# Fitting a minibinder to a bacterial nucleotidyltransferase family protein

An isoleucine just past the end of a β-strand is the landmark of this site on the target, a bacterial nucleotidyltransferase family protein. The 68-residue starting binder paired its first strand with that strand and gathered hydrophobic side chains around the isoleucine.

Target: MPINKDFEELFHHLNTAGAEYIVVGAYAVIYHTEPRYTKDIDIWINPDPRNAVKVYEALKKFGAPLRDLTPQDLSNPKMVYQVGIEPNRIDILMGIGTLPFKEAWKKRCEDHYGSEKIFVLGLGETIRAKKEAGRPHDERDLEILEQAKKKQDKKSR

Starting binder: RMLRIAFLREYDEDGQVIKTTIFGEVNGEELYGEFETPAKSPADMFDLGKTAEDLEGLTPDEVVALFQ

A model of the two together, with the target as the first chain:
């Protein structure tokens, strides 16, 4: 999959700020299954107020529009901040269903996006998030993820 | 760059969008809008299928209108 330089740049600023975040959504599905193209990056941040400030500063250095965004918004699980429009769209999420960020953080996977280390939602947590969302179009993804989970469980035995 | 437009969405306890704020700039001109719309499908506000190419040549007001 080709590297989007805008996404790589945002990851750089998040990493430099020491922010805690987990890449979720289509990227996480692709990470655990088969490569396919995605135009979107979904980033779940730790909504802790100290981390929210780090993410806010990273967005500022990235050059994202910040007019009505506050650090407090980045701690509010009922808010979603989207920057850009396809093909350069980035979603910042402060909550994912009932998943606790700290527990997902302990089980995070590591990957690279260009030159940047990134963190990806674990396989079990990706499955749980898809099930909790309950969207009909996710049924195919769930089937593939469940098969990947069976393979992972066999290897760990 | 088209990363100069952002949306801030607030959801209620039932997962419905109750406020959307659009802000940023297009062609060096500031844009801003707020929509306090009664509850509808989130797709009505969020998933309109607009791309960066659809915004070429539009004024800030025309861009805001596309997402209302």
């Amino acid at each position: 999959m080709p590297i989007n330089k805008d996404f790589e740049e945002l990851f750089h600023h998040l990493n430099t700020a020491g922010a805690e975040y987990i890449v979720v959504g289509a990227y996480a599905v692709i990470y655990h299954t088969e490569p396919r193209y995605t135009k979107d990056i979904d980033i779940w941040i730790n909504p802790d107020p100290r981390n929210a400030v780090k993410v806010y500063e990273a967005l500022k250095k990235f050059g994202a529009p910040l007019r009505d965004l506050t650090p407090q918004d980045l701690s509010n699980p009922k808010m979603v901040y989207q920057v850009g429009i396809e093909p350069n769209r980035i979603d910042i999420l402060m909550g994912i269903g009932t998943l606790p960020f700290k527990e997902a953080w302990k089980k995070r996977c590591e990957d690279h996006y260009g030159s940047e280390k990134i963190f990806v939602l674990g396989l079990g947590e990706t499955i749980r998030a898809k099930k909790e969302a309950g969207r009909p179009h996710d049924e195919r993804d769930l089937e593939i993820l469940e098969q990947a989970k069976k393979k992972q469980d066999k290897k760990s035995r | 760059r088209m990363l100069r437009i952002a949306f801030l969405r607030e959801y209620d306890e039932d997962g419905q969008v109750i406020k959307t704020t659009i802000f940023g700039e297009v062609n060096g001109e500031e844009l801003y809008g707020e929509f306090e719309t009664p509850a509808k499908s989130p797709a009505d506000m969020f998933d309109l299928g607009k791309t960066a190419e659809d915004l070429e040549g539009l004024t800030p007001d025309e861009v805001v209108a596309l997402f209302q």

All structures and binding effects here came from computation rather than experiment. Each step made substitutions in the binder, working from the best design so far, and only predicted improvements were carried forward.

## Step 1: Met2Val

Met2, in the binder's opening loop, only grazed target Gly84 and Ile85. With Met2Val, the predicted interaction was undisturbed. Valine rested against target Asn88, and there was probably little to lose in this pose.

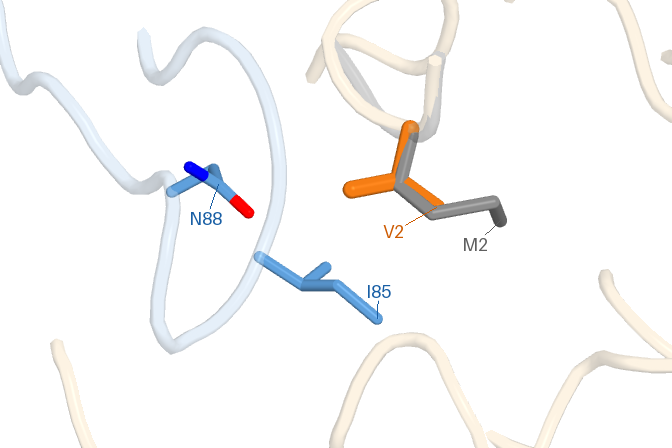
Met2Val is shown near target Ile85 and Asn88, with the old side chain gray, the new one orange and target residues blue. Dashes in these pictures mark polar contacts in a single prediction; some don't hold up in repeat predictions, and the text doesn't count them.

## Step 2: Arg4Ser

Binder loop residue Arg4 scarcely reached target Pro65. Binding-wise, the Arg4Ser variant was predicted to be unchanged. Serine was equally peripheral, suggesting that the charge added little.

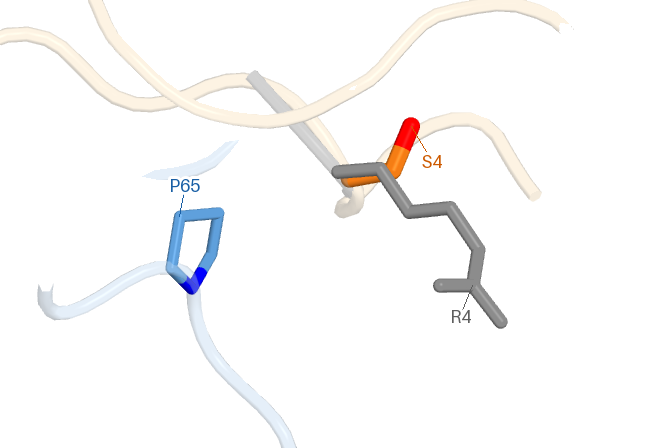
Arg4Ser is shown beside target Pro65.

## Step 3: Leu3Pro, Glu10Tyr and Phe46Tyr

Binder Leu3 lay against target Asp6, Phe62, Val83 and Asn88, first-strand Glu10 against target Met79, and first-helix Phe46 against target Gln82. The variant's computed performance was on par with the best design so far.

Proline largely let go, but binder Met2 took over target Phe62 and Val83, possibly compensating. Both tyrosines kept their predecessors' contacts, and Tyr46 also reached target Arg89 and Asp91.

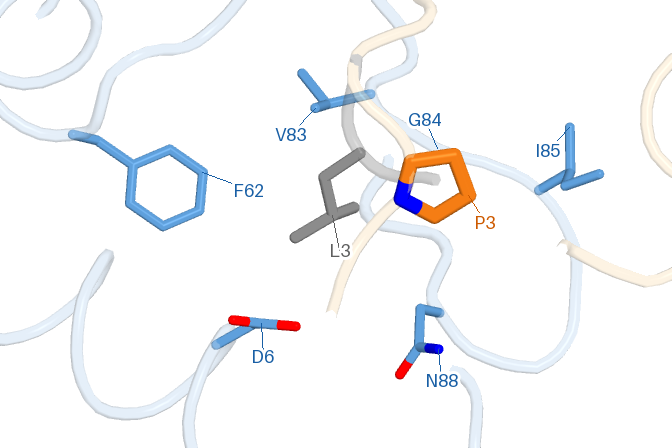
Leu3Pro is shown with target Asp6, Phe62, Val83 and Asn88.

## Step 4: Arg1Asp, Arg4Tyr and Leu8Gln

Binder Arg1 formed a salt bridge with target Asp6, Arg4 was peripheral, and first-strand Leu8 nestled against target Leu69, Met79 and Tyr81. With these substitutions, what we saw was looser predicted binding.

The salt bridge vanished, Tyr4 stayed peripheral, and Gln8 traded target Tyr81 for a hydrogen bond to target Asp73. Lost charge pairing or poorer packing could have been responsible.

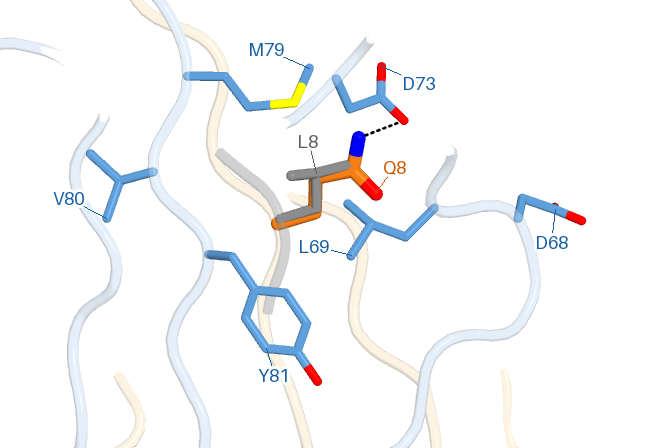
Leu8Gln is shown among target Leu69, Asp73, Met79 and Tyr81.

## Step 5: Tyr32Gln

Tyr32, on the binder's third strand, leaned on target Arg67 and Asp68, hydrogen bonding to the latter. With glutamine swapped in, the modelled binder ended up binding just like the best design so far. Gln32 kept the hydrogen bond and the arginine contact, so the ring appeared dispensable.

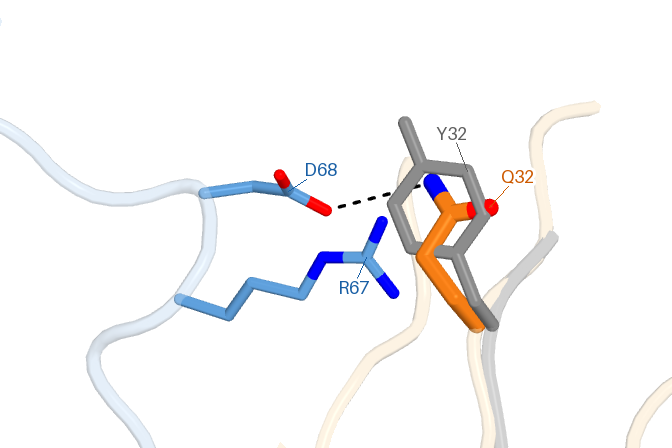
Tyr32Gln is shown with target Arg67 and Asp68.

## Step 6: Glu10Gln

Binder Glu10 rested on target Met79. Introducing Glu10Gln left predicted binding intact. The similarly sized glutamine kept that contact, which apparently needed no charge.

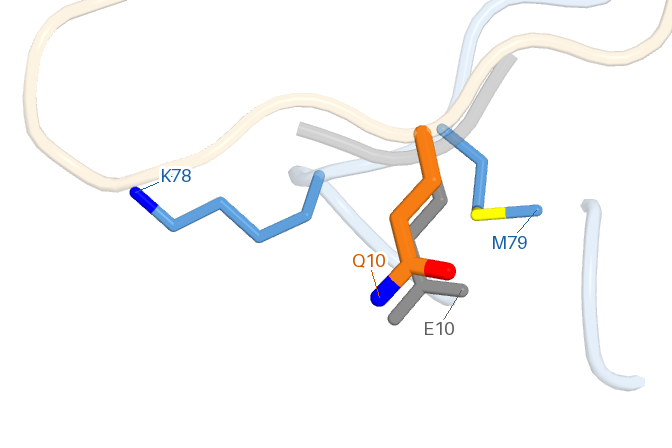
Glu10Gln is shown beside target Lys78 and Met79.

## Step 7: Thr21Ser

Thr21, on the binder's second strand, touched target Asp68. Due to Thr21Ser, the predicted interaction was reinforced, and this became the best design so far.

Serine added a hydrogen bond to that aspartate, perhaps because its hydroxyl could turn more freely without the neighboring methyl. Elsewhere, binder Met2 replaced Leu3 against target Phe62 and Val83 and gained a backbone hydrogen bond with target Asp6, which may also have helped.

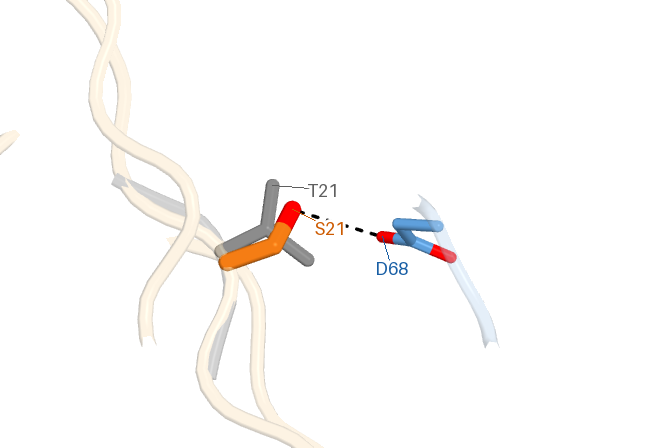
Thr21Ser is shown with target Asp68.

## Step 8: Phe7Ala

The binder's first-strand Phe7 paired backbones with target Gln82 and laid its ring on target Ile85. Binding-wise, the Phe7Ala variant was predicted to be impaired. Alanine kept the pairing but lost the isoleucine, and binder Met2 shed contacts too. Strand pairing seemingly needed hydrophobic support.

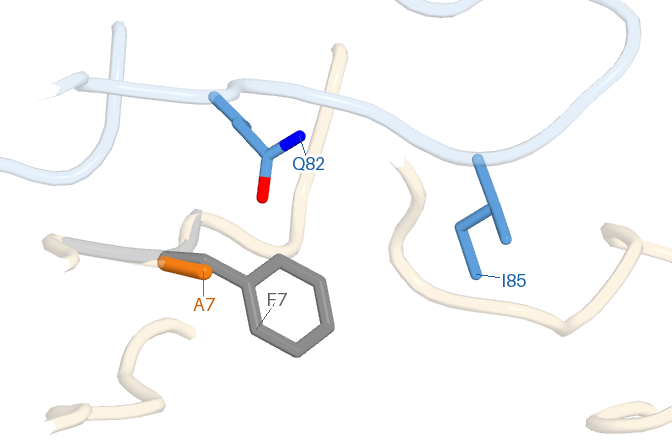
Phe7Ala is shown with target Gln82 and Ile85.

## Step 9: Ile5Phe, Glu13Asp and Phe46Met

Binder Ile5 paired with target Gly84 and touched Ile85, while binder Glu13 formed a salt bridge with target Lys78. Binder Phe46 now met target Val80 and Leu93, with backbone hydrogen bonds to Gln82 and Arg89. Against the target, the modelled variant performed worse than the best design so far.

Phe5 and Asp13 preserved their contacts, but Met46 touched only target Glu86, making the lost ring the likeliest cause.

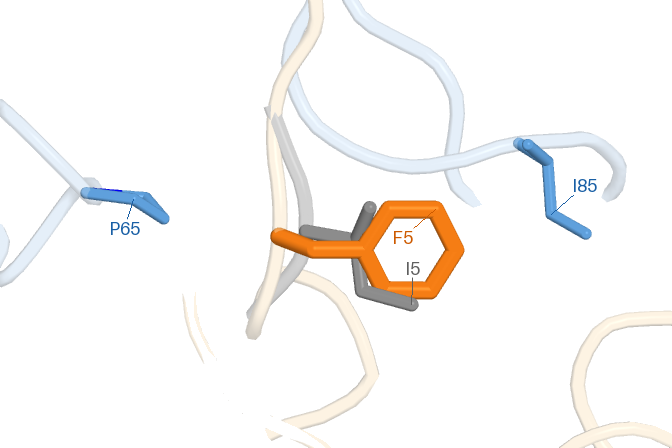
Ile5Phe is shown with target Pro65 and Ile85.

## Step 10: Ile5Leu, Leu8Asn and Ala43Leu

Binder Ile5 touched target Ile85, Leu8 occupied the patch around target Met79 and Tyr81, and first-helix Ala43 had no lasting contact. With all three replaced, we saw steady predicted binding.

Leu5 kept only its backbone pairing, and Leu43 found no partner. Asn8 hydrogen bonded to target Asp73 and the Asp68 backbone, while binder Arg9 gained a salt bridge to target Asp91. These polar gains may have offset the lost packing.

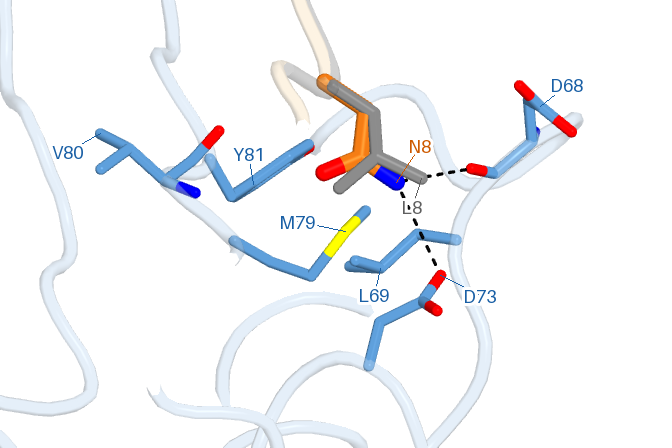
Leu8Asn is shown among target Asp68, Asp73, Met79 and Tyr81.

## Step 11: Ala43Glu

Binder Ala43 had no steady partner. With glutamate swapped in, the binder was expected to bind just like the best design so far. Glu43 formed a salt bridge with target Arg89 but also approached target Asp91, so attraction and repulsion may have cancelled.

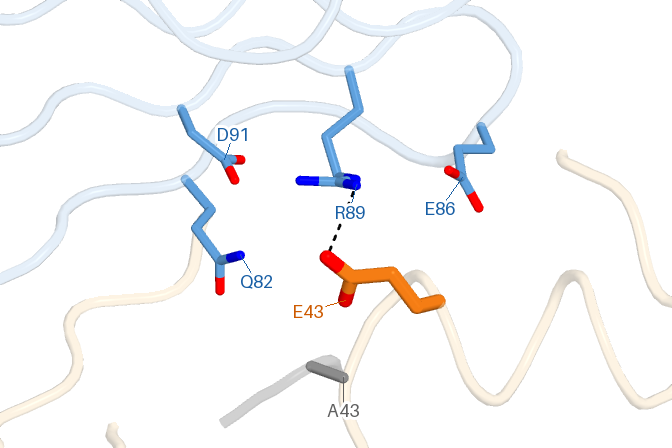
Ala43Glu is shown near target Arg89 and Asp91, with the old binder overlaid on the new pose.

## Step 12: Leu3Trp, Tyr11Trp and Ala52Lys

Binder Leu3 touched target Ile85, Tyr11 paired with target Lys78 and covered target Val80, and loop residue Ala52 paired with target Glu86. Introducing these substitutions left computed binding intact. Neither tryptophan packed steadily, but both backbone pairings survived, probably because they depended little on side chains.

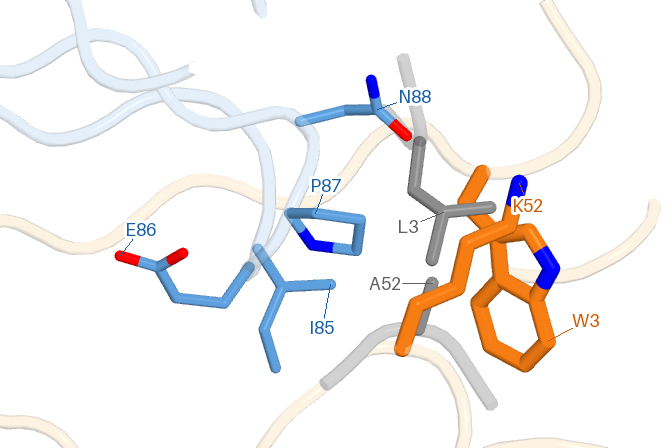
Leu3Trp and Ala52Lys are shown along target Ile85 to Asn88.

## Step 13: Glu10Gln

Binder Glu10 still lay on target Met79 in the Ser21 design. With Glu10Gln, the predicted interaction was again undisturbed. Glutamine held the same contact, as in step 6.

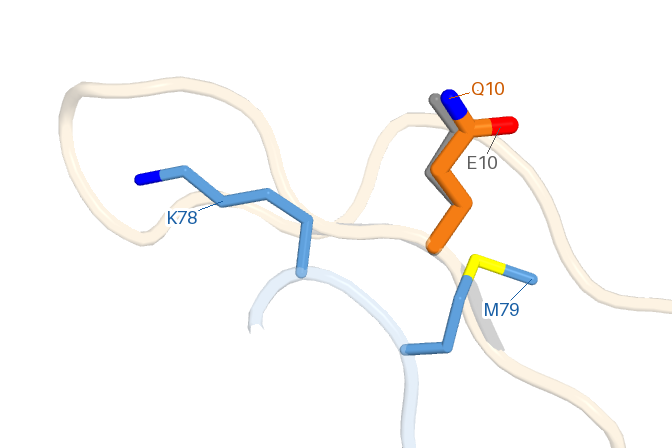
Glu10Gln is shown with target Lys78 and Met79.

## Step 14: Arg9Asn, Gly24Glu and Leu48Met

Binder Arg9 paired with target Val80 and hydrogen bonded to Gln82. In the binder's loops, Gly24 skimmed target Pro65 and Leu48 met target Arg89. Binding-wise, the variant was predicted to be severely impaired.

No reliable arrangement of the complex emerged, so contacts could not explain the result. Asparagine might have weakened the strand, or losing glycine might have strained its loop.

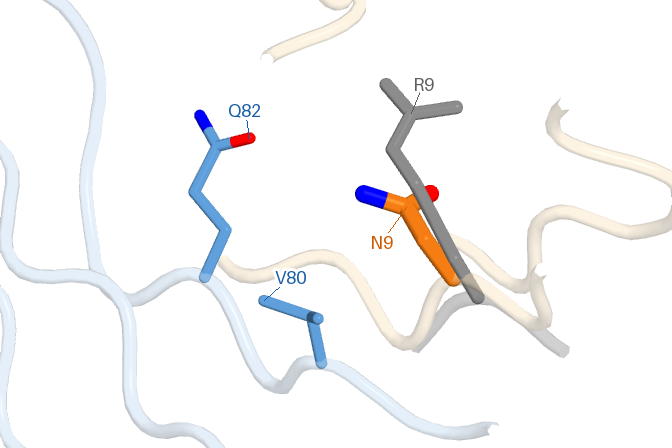
Arg9Asn is shown with target Val80 and Gln82.

## Step 15: Tyr11Ala, Phe46Met and Phe67Trp

Binder Tyr11 and Phe46 both contacted target Val80, while second-helix Phe67 brushed target Ile85. Against the target, the modelled variant performed worse than the best design so far.

Ala11 kept only its backbone pairing, Trp67 stayed marginal, and Met46 again shifted to target Glu86. The echo of step 9 cast suspicion on Phe46Met, although it was not tested alone.

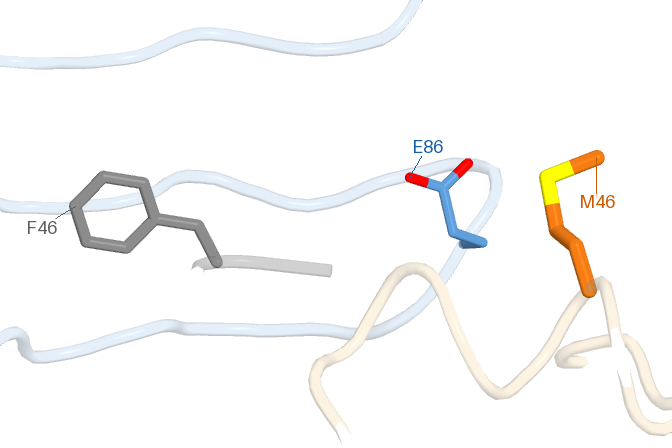
Phe46Met is shown near target Glu86, with the old binder overlaid on the new pose.

## Step 16: Phe7Gln, Glu13Gly and Leu55Thr

Binder Phe7 covered target Ile85, which binder Leu55 just brushed, and Glu13 bridged to target Lys78. With these substitutions, what we saw was far looser predicted binding.

Gln7 kept its backbone pairing but lost the isoleucine, Gly13 lost the salt bridge, and Thr55 stayed marginal. Given step 8, the missing ring probably contributed.

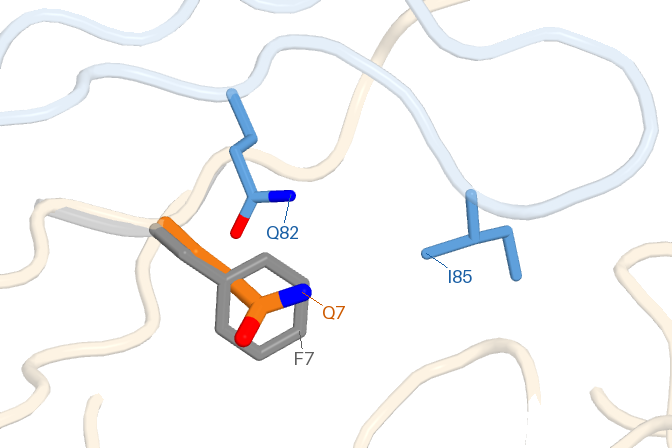
Phe7Gln is shown with target Gln82 and Ile85.

## Step 17: Glu10Gln, Gly15Lys and Thr37Arg

Binder Glu10 touched target Met79, while loop Gly15 and third-strand Thr37 had no stable target contacts. With all three swapped, the design ended up a stronger predicted binder and became the best design so far.

Gln10 added target Lys78, and binder Met45 engaged target Val80 and Gln82. Yet Lys15 and Arg37 found no partners, and binder Tyr11 and Glu13 lost theirs. The contacts did not clearly explain the gain, and Glu10Gln alone had twice been neutral.

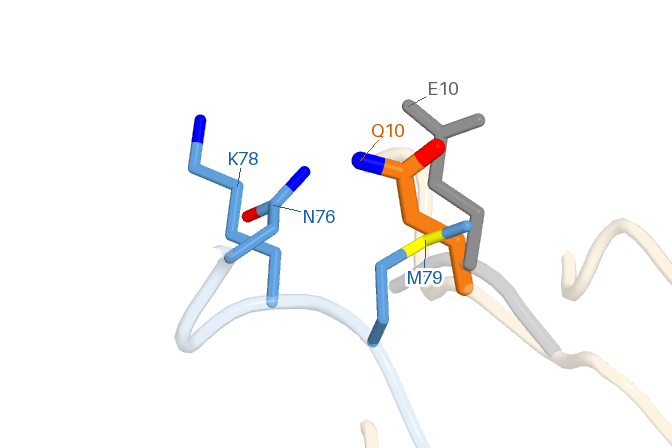
Glu10Gln is shown with target Asn76, Lys78 and Met79.

## Step 18: Met2Asn

Binder Met2 now filled a pocket lined by target Asp6, Phe7, Phe62, Val83, Gly84, Asn88 and Ile90. Introducing Met2Asn lowered predicted binding. Asparagine only skimmed the surface while binder Leu3 partly filled in. A short, polar side chain probably suited this greasy pocket poorly.

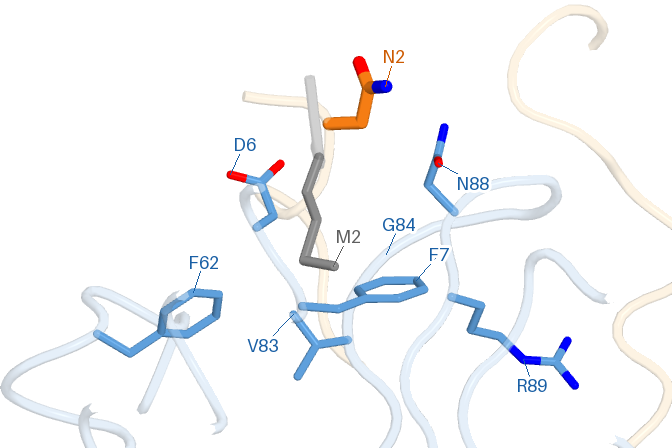
Met2Asn is shown with target Asp6, Phe7, Phe62 and Val83.

## Step 19: Met2Ile

Isoleucine replaced the same pocket-filling methionine. Due to Met2Ile, the predicted interaction was undermined. Ile2 also stayed outside, suggesting that the pocket needed methionine's flexible, unbranched reach as well as hydrophobicity. Valine had presumably been harmless in step 1 because Met2 was not yet seated.

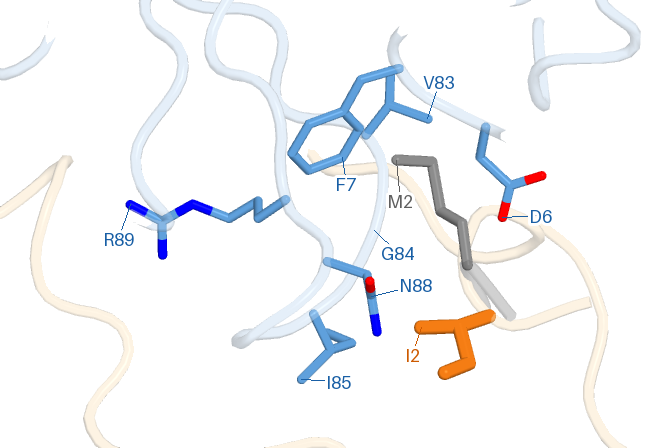
Met2Ile is shown with target Asp6, Phe7, Val83 and Ile85.

## The final design and what the target wants

The best design overall came from step 17 and carried Glu10Gln, Gly15Lys, Thr21Ser and Thr37Arg. It was predicted to bind far better than the start, with a confidently modelled interface.

Final binder: RMLRIAFLRQYDEDKQVIKTSIFGEVNGEELYGEFERPAKSPADMFDLGKTAEDLEGLTPDEVVALFQ

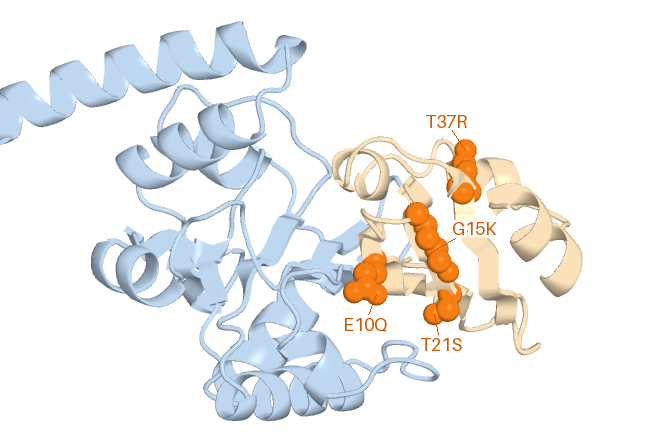
The final complex is shown with the target pale blue, the binder pale orange and the substituted side chains as orange spheres.

The predictions favored a binder strand paired through positions 5, 7 and 9 with target Gly84, Gln82 and Val80. Around it, they favored Phe7 over target Ile85, Met2 in the pocket by target Phe62, Ser21 hydrogen bonded to target Asp68, and probably an aromatic residue at 46 near target Val80 and Leu93. Gln10, Lys15 and Arg37 were supported only as a set.

Binder positions 4, 32 and 43 tolerated change, and a new salt bridge beside a like charge brought no predicted gain. The substitutions to avoid were small or polar residues at 7, short polar or branched replacements for a seated Met2, probably methionine at 46, and the combination of Arg9Asn, Gly24Glu and Leu48Met.